# An antibody interface with ribosomal protein eL38

The target was the eukaryotic large ribosomal subunit protein eL38: MMHPQKFVQSRPFSPLARGTWSSRTSNKMPRKIEEIKDFLLTARRKDAKSVKIKKNKDNVKFKVRCSRYLYTLVITDKEKAEKLKQSLPPGLAVKELK

The starting antibody Fv, with its heavy chain (HC) and light chain (LC) each numbered sequentially, was: VH: QVQLQESGPGLVKPSETLSLTCTVSGFSKTSSPDHWVRQAPGKGLEWLGVINSGGDTDYNTPFTSRLTISVDTSKNQFSLKLSSVTAADTAVYYCAREKTPAIAHWGQGTLVTVSS VL: EIVLTQSPDFQSVTPKEKVTITCRASQSIDEVLHWYQQKPDQSPKLLIKHADILQSGIPSRFSGSGSGTDFTLTINSLEAEDAATYYCQQYYSTTWTFGQGTKLEIK

Predicted complex (target, then binder):
């Protein structure tokens, strides 16, 4: 969770590489979503690139990558997690992690 | 149930540092991002910045050189410091808590006047 | 920076009329926009998130619509308690911005 190299105060960088430099800042501030409906709305954004799904022993984590932020939903009910997986936008890349 | 309360001096002299603290109660989870928003008298809302429990921040562009937002998760507090203030910084300052993706909980606001 | 321009700045409205407030973004922001209500001397309150999702406890006379650059907040039968200033707010970019506000008065 904590990524200490994200020292935003020392970011006064050369502006020439703003987009490239932001590869670390694409996760500058992790965003936790608490409701399934909000996750689905986020996954429908035009700048949503992919969803990663990780099944842990006690939960399932869904992460959707948008241009600026990575949004995370944690679901403990495995039936709801499976229904969410089936409800993801059909054109969105979905990757299940081990 | 989440409650936010701003505290700090209501009067700050020009060129000095405006310093405020927001205390969050009624919900102990610290993973939600917290925001500062201000409103000059008779004017609209202006977003200042955001911090999460890990200390990561994003600041509104005009404020990047003057604004520092900090968090103390052990006290359920986060703070604002705005340096080199002028009369243009006179405003009601709100602290607020995000229920991603929206700002869902607002403090009552505190007026800070910048005057000699 | 993404600029949000609201129309109108001010509106005096007879009770029970339909009110439409618009918000125009300087670039496409998909549906990534919220609406807030601020009554006199009060903190802002979230009304609608994500362009059209009405928040719990908000009367059903409020609705939102729009995508891309043009967004609308509608109040379908204005009540006296709706006298307030309304703000749109985008969260598409790293710098969040508010519209300048639309003040509604009941007359």
């Amino acid at each position: 969770m904590m990524h200490p190299q994200k020292f935003v105060q020392s970011r006064p960088f050369s502006p020439l590489a703003r987009g490239t430099w932001s590869s670390r800042t694409s996760n500058k501030m992790p965003r936790k979503i608490e409701e399934i409906k909000d996750f689905l709305l986020t996954a429908r954004r035009k700048d949503a690139k992919s969803v990663k799904i990780k099944k842990n022993k006690d939960n399932v984590k869904f992460k959707v990558r948008c241009s600026r932020y990575l949004y995370t939903l944690v679901i403990t009910d495995k039936e709801k997690a499976e229904k969410l997986k089936q409800s993801l936008p059909p054109g969105l890349a979905v990757k299940e992690l081990k | 149930q989440v409650q936010l309360q701003e505290s700090g001096p209501g009067l700050v002299k020009p060129s000095e540092t405006l310093s405020l603290t927001c205390t969050v109660s009624g919900f102990s989870k610290t993973s939600s991002p917290d925001h500062w928003v201000r409103q000059a008298p008779g004017k609209g809302l202006e977003w200042l910045g955001v911090i999460n429990s890990g200390g990561d921040t994003d600041y509104n562009t005009p404020f990047t050189s003057r604004l520092t937002i900090s968090v103390d998760t052990s006290k359920n507090q986060f703070s604002l410091k705005l340096s080199s203030v002028t009369a243009a910084d006179t405003a009601v300052y709100y602290c607020a808590r995000e229920k991603t993706p929206a700002i869902a909980h607002w403090g009552q606001g505190t007026l800070v006047t910048v005057s000699s | 920076e993404i600029v949000l321009t609201q129309s109108p700045d001010f509106q005096s409205v007879t009770p029970k009329e339909k009110v439409t407030i618009t918000c125009r973004a300087s670039q496409s922001i998909d549906e990534v926009l919220h609406w807030y209500q601020q009554k006199p001397d009060q903190s802002p309150k979230l009304l609608i998130k994500h362009a059209d999702i009405l928040q719990s406890g908000i009367p059903s006379r409020f609705s939102g619509s729009g995508s891309g650059t043009d967004f609308t907040l509608t109040i379908n039968s204005l009540e006296a308690e709706d006298a307030a200033t309304y703000y749109c707010q985008q969260y598409y970019s790293t710098t969040w911005t508010f519209g300048q506000g639309t003040k509604l008065e009941i007359k």

Every structure and outcome described here was predicted by computation, and none was measured.

## The LC CDR3 loop and the target's arginines

The first candidate carried LC T94->M, at a threonine that rested against target R68. Computed binding stayed about level, and the starting design remained the baseline. The methionine lay against the same arginine, while the antibody shifted and picked up a salt bridge from LC K49 to target E35 and a backbone hydrogen bond from LC Y92 to target R45. These additions brought no clear advantage.

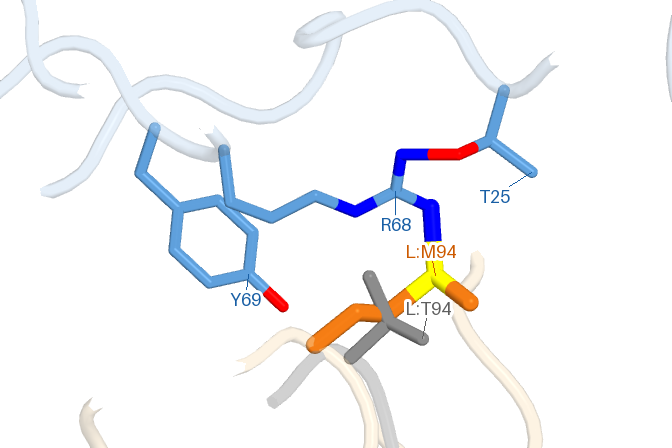
LC T94->M is shown near target R68 and Y69, with the old side chain in gray, the new one in orange and target residues in blue. These views use one predicted model apiece and draw its polar contacts as dashes; only those that persist from model to model count as bonds in the text.

Further along the loop, LC W96->Y replaced a tryptophan that only grazed target R31. Computed binding went up, making this candidate the baseline. The tyrosine formed a hydrogen bond with R31, plausibly because its hydroxyl offered an acceptor that tryptophan lacks. The antibody also moved, pairing LC K49 with target E35 and bringing LC Y92 against target R45 with a backbone hydrogen bond, so the benefit may not have been purely local.

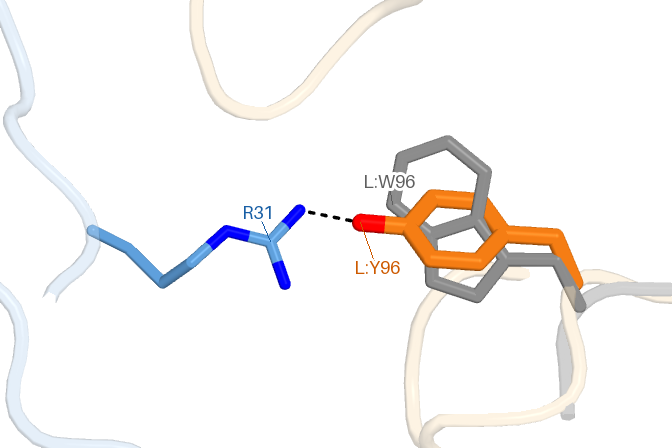
LC W96->Y appears beside target R31, with the old binder overlaid on the new pose.

## The loops around target R31

HC T100->A trimmed a CDR3 threonine that hydrogen-bonded to the backbone of target K32 and nestled against K32, I33 and Y71. Computed binding went down sharply. The antibody could no longer be placed reliably on the target, leaving no new contacts to interpret. Threonine combines a hydroxyl and a methyl group on a compact branch, and alanine probably gave up both the polar contact and the close fit.

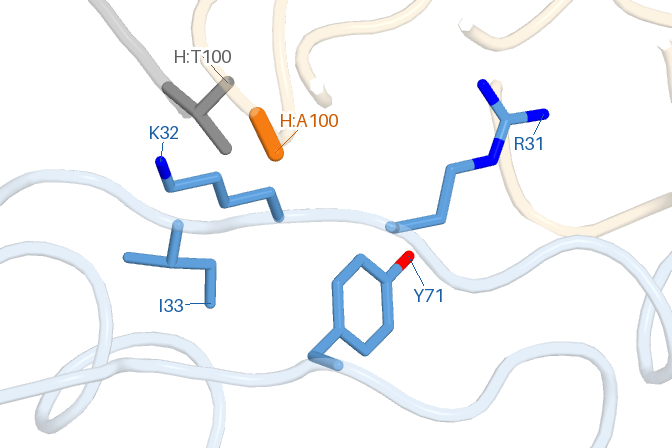
HC T100->A is shown among target R31, K32, I33 and Y71.

In CDR1, HC P33->L exchanged a proline that made faint contact with target R31. There was little change in computed binding, and the proline stayed. Leucine reached both M29 and R31 on the target, but the extra nonpolar contact apparently counted for little here.

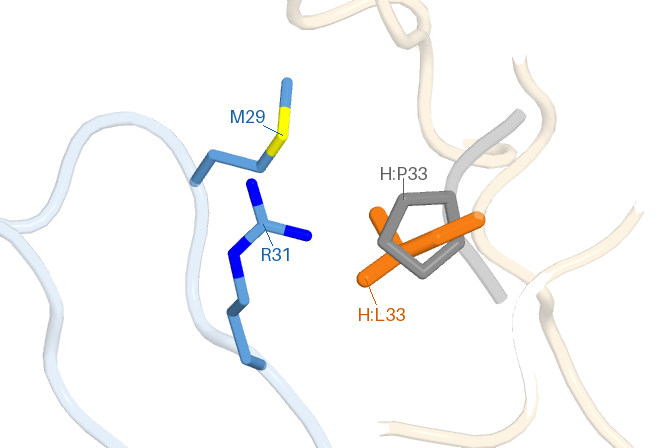
HC P33->L is drawn with target M29 and R31.

The next candidate combined HC P101->K, LC T94->Q and LC Y96->Q. In the baseline, the proline lay against target D38, the threonine met target R68, and the tyrosine hydrogen-bonded to target R31. Computed binding fell steeply, and no dependable bound arrangement emerged. A lysine might have seemed a natural partner for D38, but removing proline could have loosened the loop. The loss of the tyrosine was another possible cause, and the combination could not separate them.

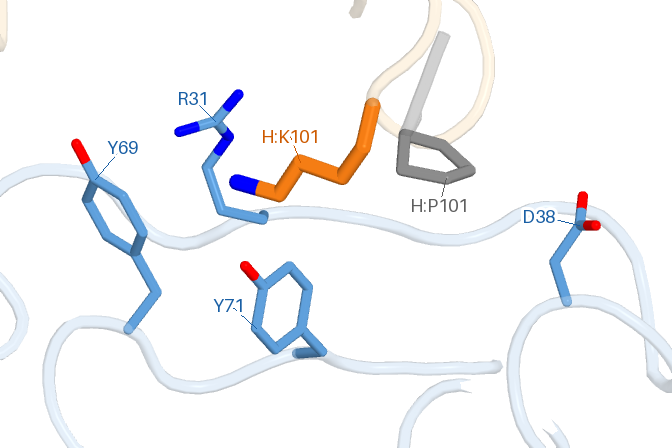
HC P101->K is overlaid on the earlier design's pose, with target R31, D38, Y69 and Y71.

## The acidic patch and the basic loops

LC K49->R altered a framework lysine that formed salt bridges with target E35 and D38. This raised computed binding, and the substitution joined the baseline. Arginine preserved those bridges and also pressed against D38, while LC Y91 gained a hydrogen bond to target R31 and contact with target Y69. With the charge unchanged, the likely advantage was shape, since arginine's broad, flat tip can meet carboxylates over a wider area.

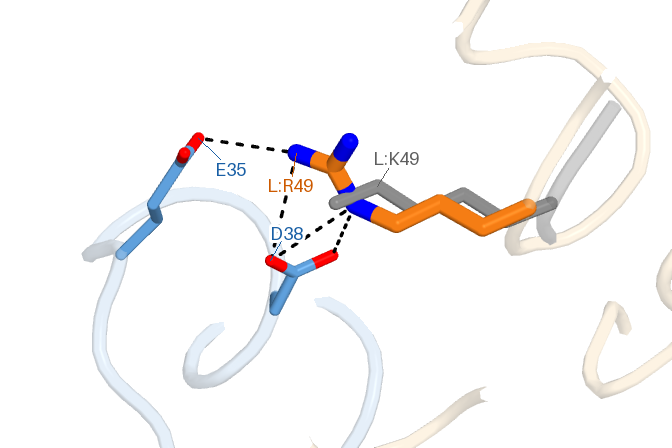
LC K49->R is shown with target E35 and D38.

LC T94->E put a negative charge where the threonine now only brushed target R68. Computed binding held roughly steady, so the baseline stood. Despite its complementary charge, glutamate made equally marginal contact with R68, and LC Y91 lost its hydrogen bond to target R31. Simply placing opposite charges near each other did not produce a salt bridge.

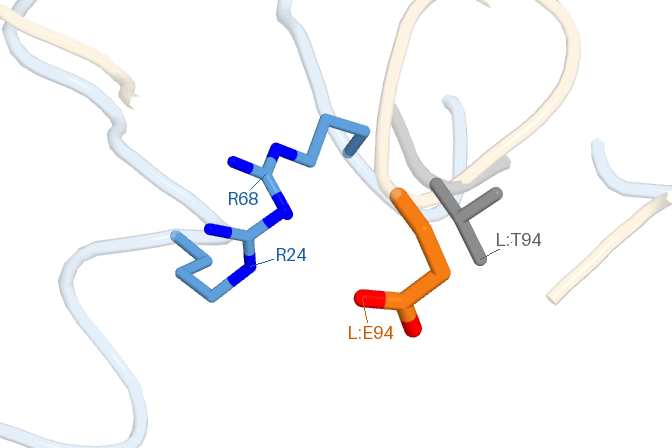
LC T94->E appears with target R24 and R68.

HC P33->D, LC D30->N and LC T94->N came together. The proline sat against target R31, and the threonine skimmed target R68. The aspartate, in LC CDR1, touched target R45 and K46 and hydrogen-bonded to the K46 backbone, although it lay close to the similarly charged target D47. The result was a large drop in computed binding, with no trustworthy model of the complex. Any relief of repulsion near D47 may have been outweighed by losing an acid beside basic residues or by disturbing HC CDR1.

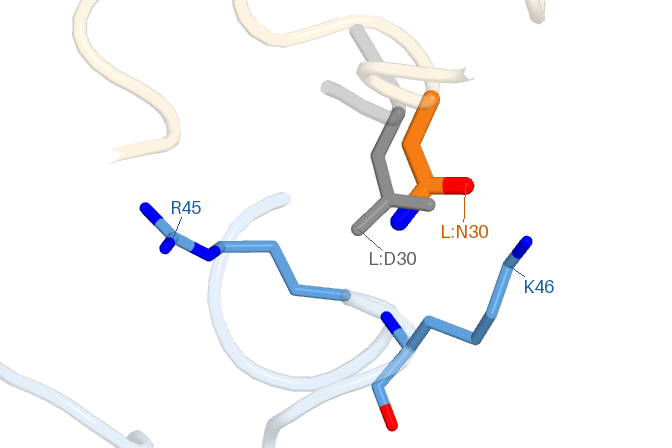
LC D30->N is drawn beside target R45 and K46.

## The HC CDR2 and CDR3 loops

HC K99->R changed a CDR3 lysine that leaned on target E34. Computed binding scarcely moved, and the baseline kept its lysine. The arginine maintained contact with E34 and added a salt bridge to target E35. Surface charges are already well solvated by water, which may explain why pairing them earned so little.

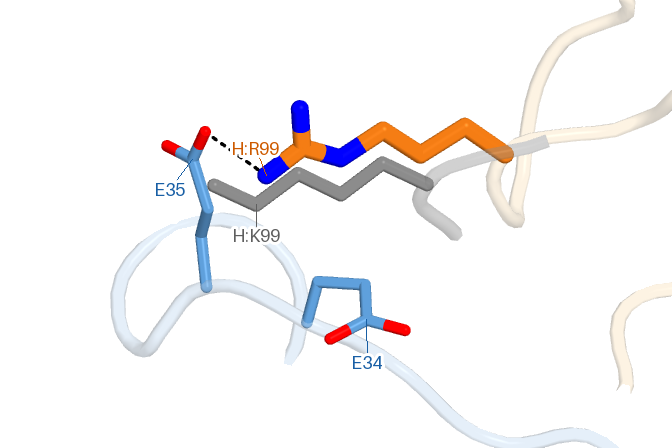
HC K99->R is shown next to target E34 and E35.

Another candidate grouped HC T57->V, HC T100->R and LC T95->Q. HC T57 lightly touched target M29, HC T100 fitted against target I33 and Y71, and LC T95 had no consistent partner. Computed binding went down a long way, and the antibody's position became uncertain. Given the earlier alanine result, HC position 100 was the leading suspect: a long, charged arginine would probably struggle to copy threonine's fit. The other substitutions could also have contributed.

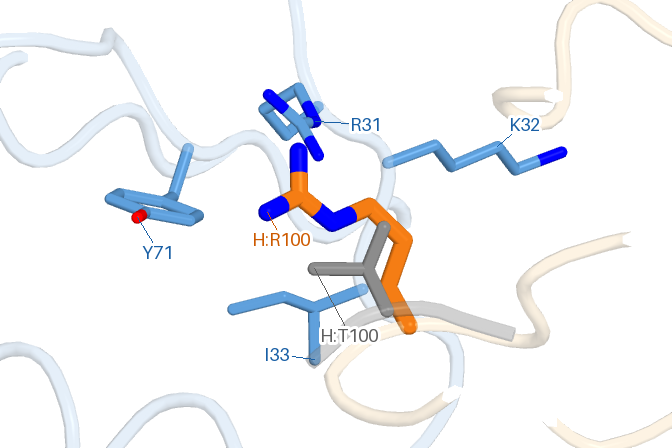
HC T100->R is superimposed on the earlier design's pose, among target R31, K32, I33 and Y71.

HC D56->N was tested with HC K99->R and LC T94->K. The CDR2 aspartate rested on target K28 and M29, the lysine on target E34, and the threonine just reached target R68. Computed binding came out about the same, and none of the substitutions was kept. In a shifted pose, the asparagine touched K28 and hydrogen-bonded to its backbone, the arginine added a bridge to target E35, and the new lysine grazed target R68 and Y69. LC Y96 lost its hydrogen bond to target R31, so gains and losses may have cancelled.

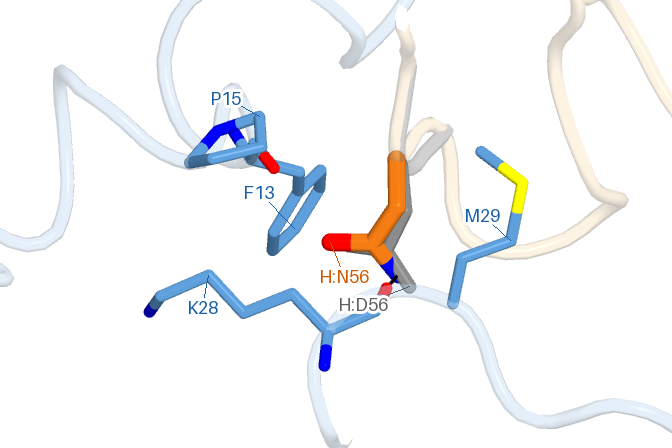
HC D56->N appears near target K28 and M29, with the old binder overlaid on the new pose.

## The CDR3 loops and their surroundings

HC T100->I, LC Y91->V and LC Y92->D changed both CDR3 loops. The threonine contacted target I33 and Y71. LC Y91 lay against target R31 and Y69 and hydrogen-bonded to R31, while LC Y92 touched target R45 and D47 and bonded to R45 through its own backbone. Computed binding dropped heavily, without a reliable pose. Isoleucine retained threonine's branching but lacked its hydroxyl, and the new aspartate risked repelling D47. Either might have mattered, as might the loss of the aromatic rings.

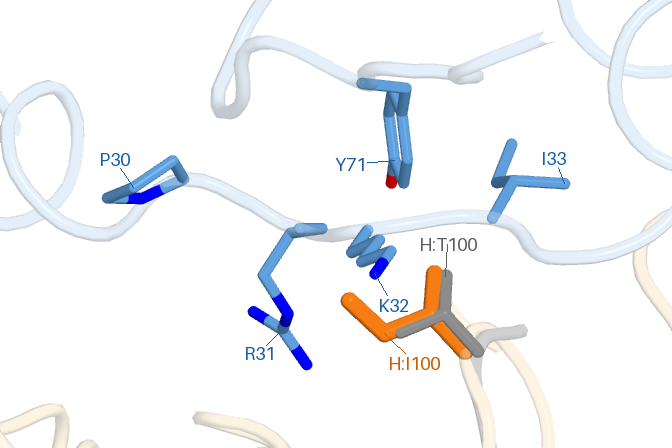
HC T100->I is laid over the earlier design's pose, with target R31, K32, I33 and Y71.

HC T57->K, HC K99->S and HC P101->E replaced residues that, respectively, brushed target M29, leaned on target E34 and sat against target D38. Down went computed binding, by a wide margin, and the modelled complex was too uncertain to read. Removing a positive charge and adding a negative one probably made the loop a poor match for this acidic stretch. Losing the proline's rigidity may also have played a part.

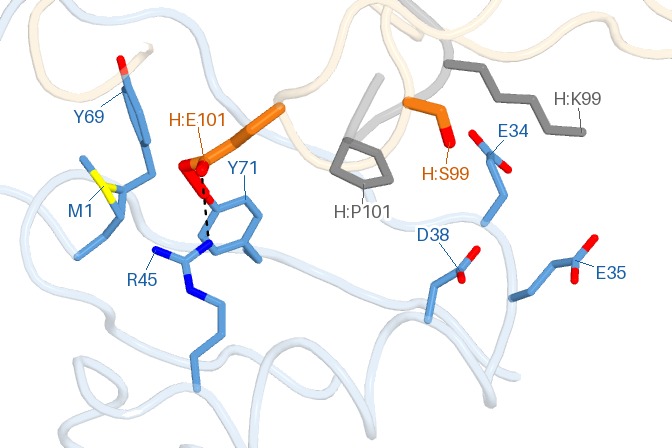
HC P101->E and HC K99->S are shown with target residues including E34, E35 and D38.

The following candidate carried HC K99->R, LC Y91->S and LC T94->Y. Beforehand, the lysine touched target E34, the tyrosine hydrogen-bonded to target R31 and lay against it and target Y69, and the threonine skimmed target R68. Computed binding went up substantially, and all three substitutions entered the baseline.

HC R99 formed a salt bridge with E34, LC Y94 settled against R68 and Y69, and LC S91 made only glancing contact with target R45. HC D56 also gained a hydrogen bond to the backbone of target M29. A ring at LC position 94 may have suited the flat faces of arginine and tyrosine better than methionine, glutamate or lysine had. HC K99->R alone had been neutral, which suggested a role for the LC changes or the combination, but neither LC substitution was isolated.

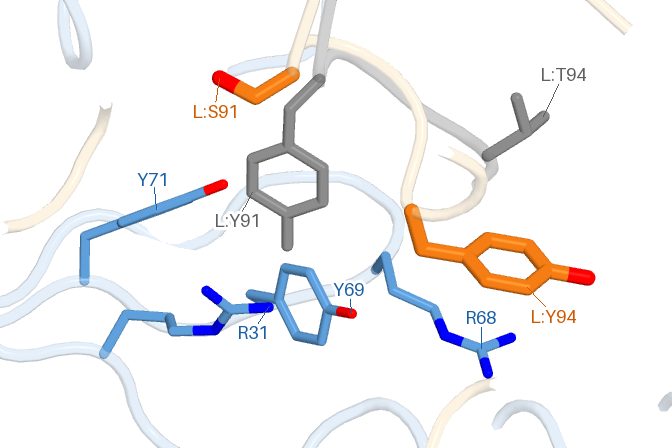
LC Y91->S and LC T94->Y are drawn with target R31, R68, Y69 and Y71.

LC D52->S, LC T95->I and LC Y96->W were then combined. Neither the CDR2 aspartate nor the threonine had a lasting contact with the target, whereas the tyrosine hydrogen-bonded to target R31. Computed binding rose, and this candidate became the baseline. The serine and isoleucine found no steady partners, and the restored tryptophan only grazed R31. HC E98 gained close contact with R31, while HC P101 lost its contact with target D38. These contacts did not readily explain the rise, but the tyrosine's hydrogen bond was evidently dispensable in this setting.

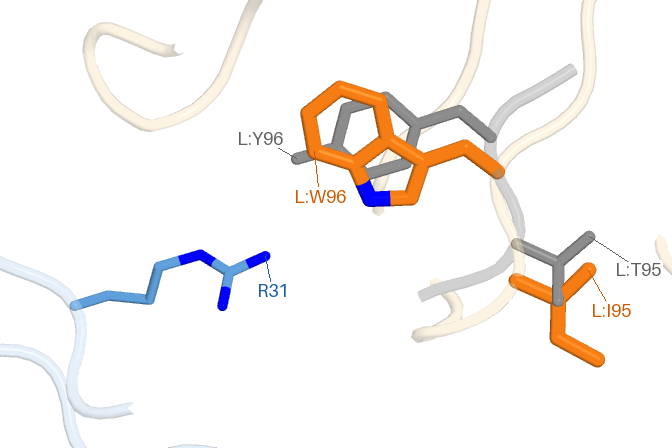
LC Y96->W and LC T95->I appear with target R31.

In the neighboring CDR1, HC T30->S removed a methyl group from a residue in slight contact with target K32. Computed binding was essentially unchanged, and the threonine was retained. Serine had no persistent target contact, and HC R99 lost its salt bridge to target E34, suggesting that neither interaction was decisive.

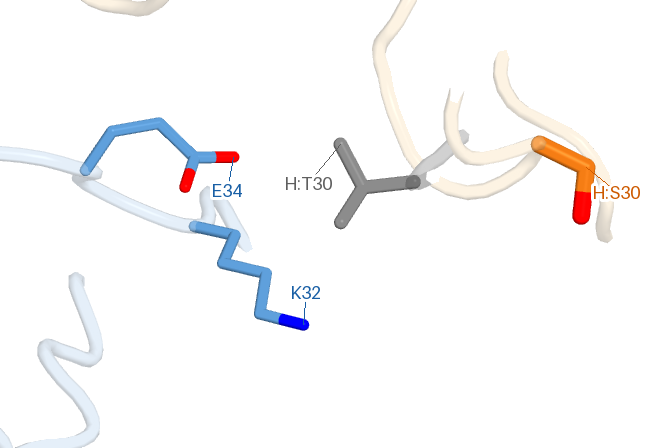
HC T30->S is shown with target K32 and E34.

## The whole interface

The best design overall carried HC K99->R together with LC K49->R, D52->S, Y91->S, T94->Y and T95->I. Its computed binding was far above that of the start, and its interface was predicted with confidence.

Its sequence was: VH: QVQLQESGPGLVKPSETLSLTCTVSGFSKTSSPDHWVRQAPGKGLEWLGVINSGGDTDYNTPFTSRLTISVDTSKNQFSLKLSSVTAADTAVYYCARERTPAIAHWGQGTLVTVSS VL: EIVLTQSPDFQSVTPKEKVTITCRASQSIDEVLHWYQQKPDQSPKLLIRHASILQSGIPSRFSGSGSGTDFTLTINSLEAEDAATYYCQQSYSYIWTFGQGTKLEIK

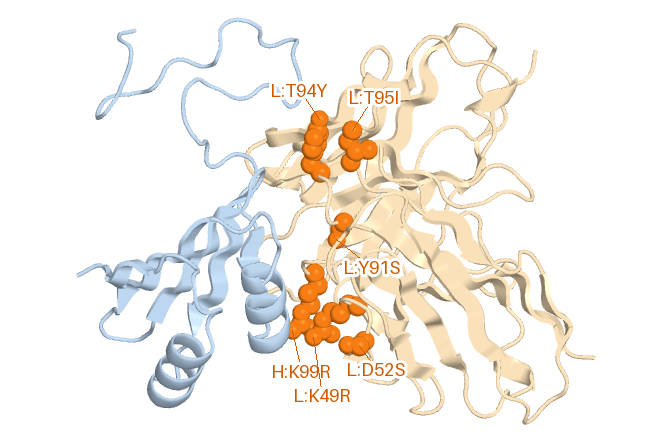
The whole final complex is shown with the target in pale blue, the binder in pale orange and side chains that differ from the start as orange spheres.

The predictions favored a compact threonine at HC position 100 against target I33 and Y71, and an arginine at LC position 49 against target D38. Single substitutions supported both. With less certainty about individual contributions, they also favored a tyrosine at LC position 94 against target R68 and Y69, accompanied by a small serine at LC position 91 and an arginine at HC position 99 facing target E34 and E35. LC position 96 accommodated either tyrosine or tryptophan, depending on its surroundings.

Around these positions, the model paired binder acids with the target's basic residues: HC E98 with R31, HC D58 with K28 and R68, and LC E31 with R44. HC V50, N52 and D56 gathered around target M29, while LC D30 and Y92 held target R45 and K46. Most of these residues were never varied alone.

The predictions argued against shrinking HC T100 to alanine. They also disfavored combinations that enlarged it, replaced HC P101 with a charged residue, or changed LC D30 along with HC P33. An extra contact or a nearby opposite charge was often insufficient to raise computed binding, and every candidate that did raise it left HC T100 and P101 in place.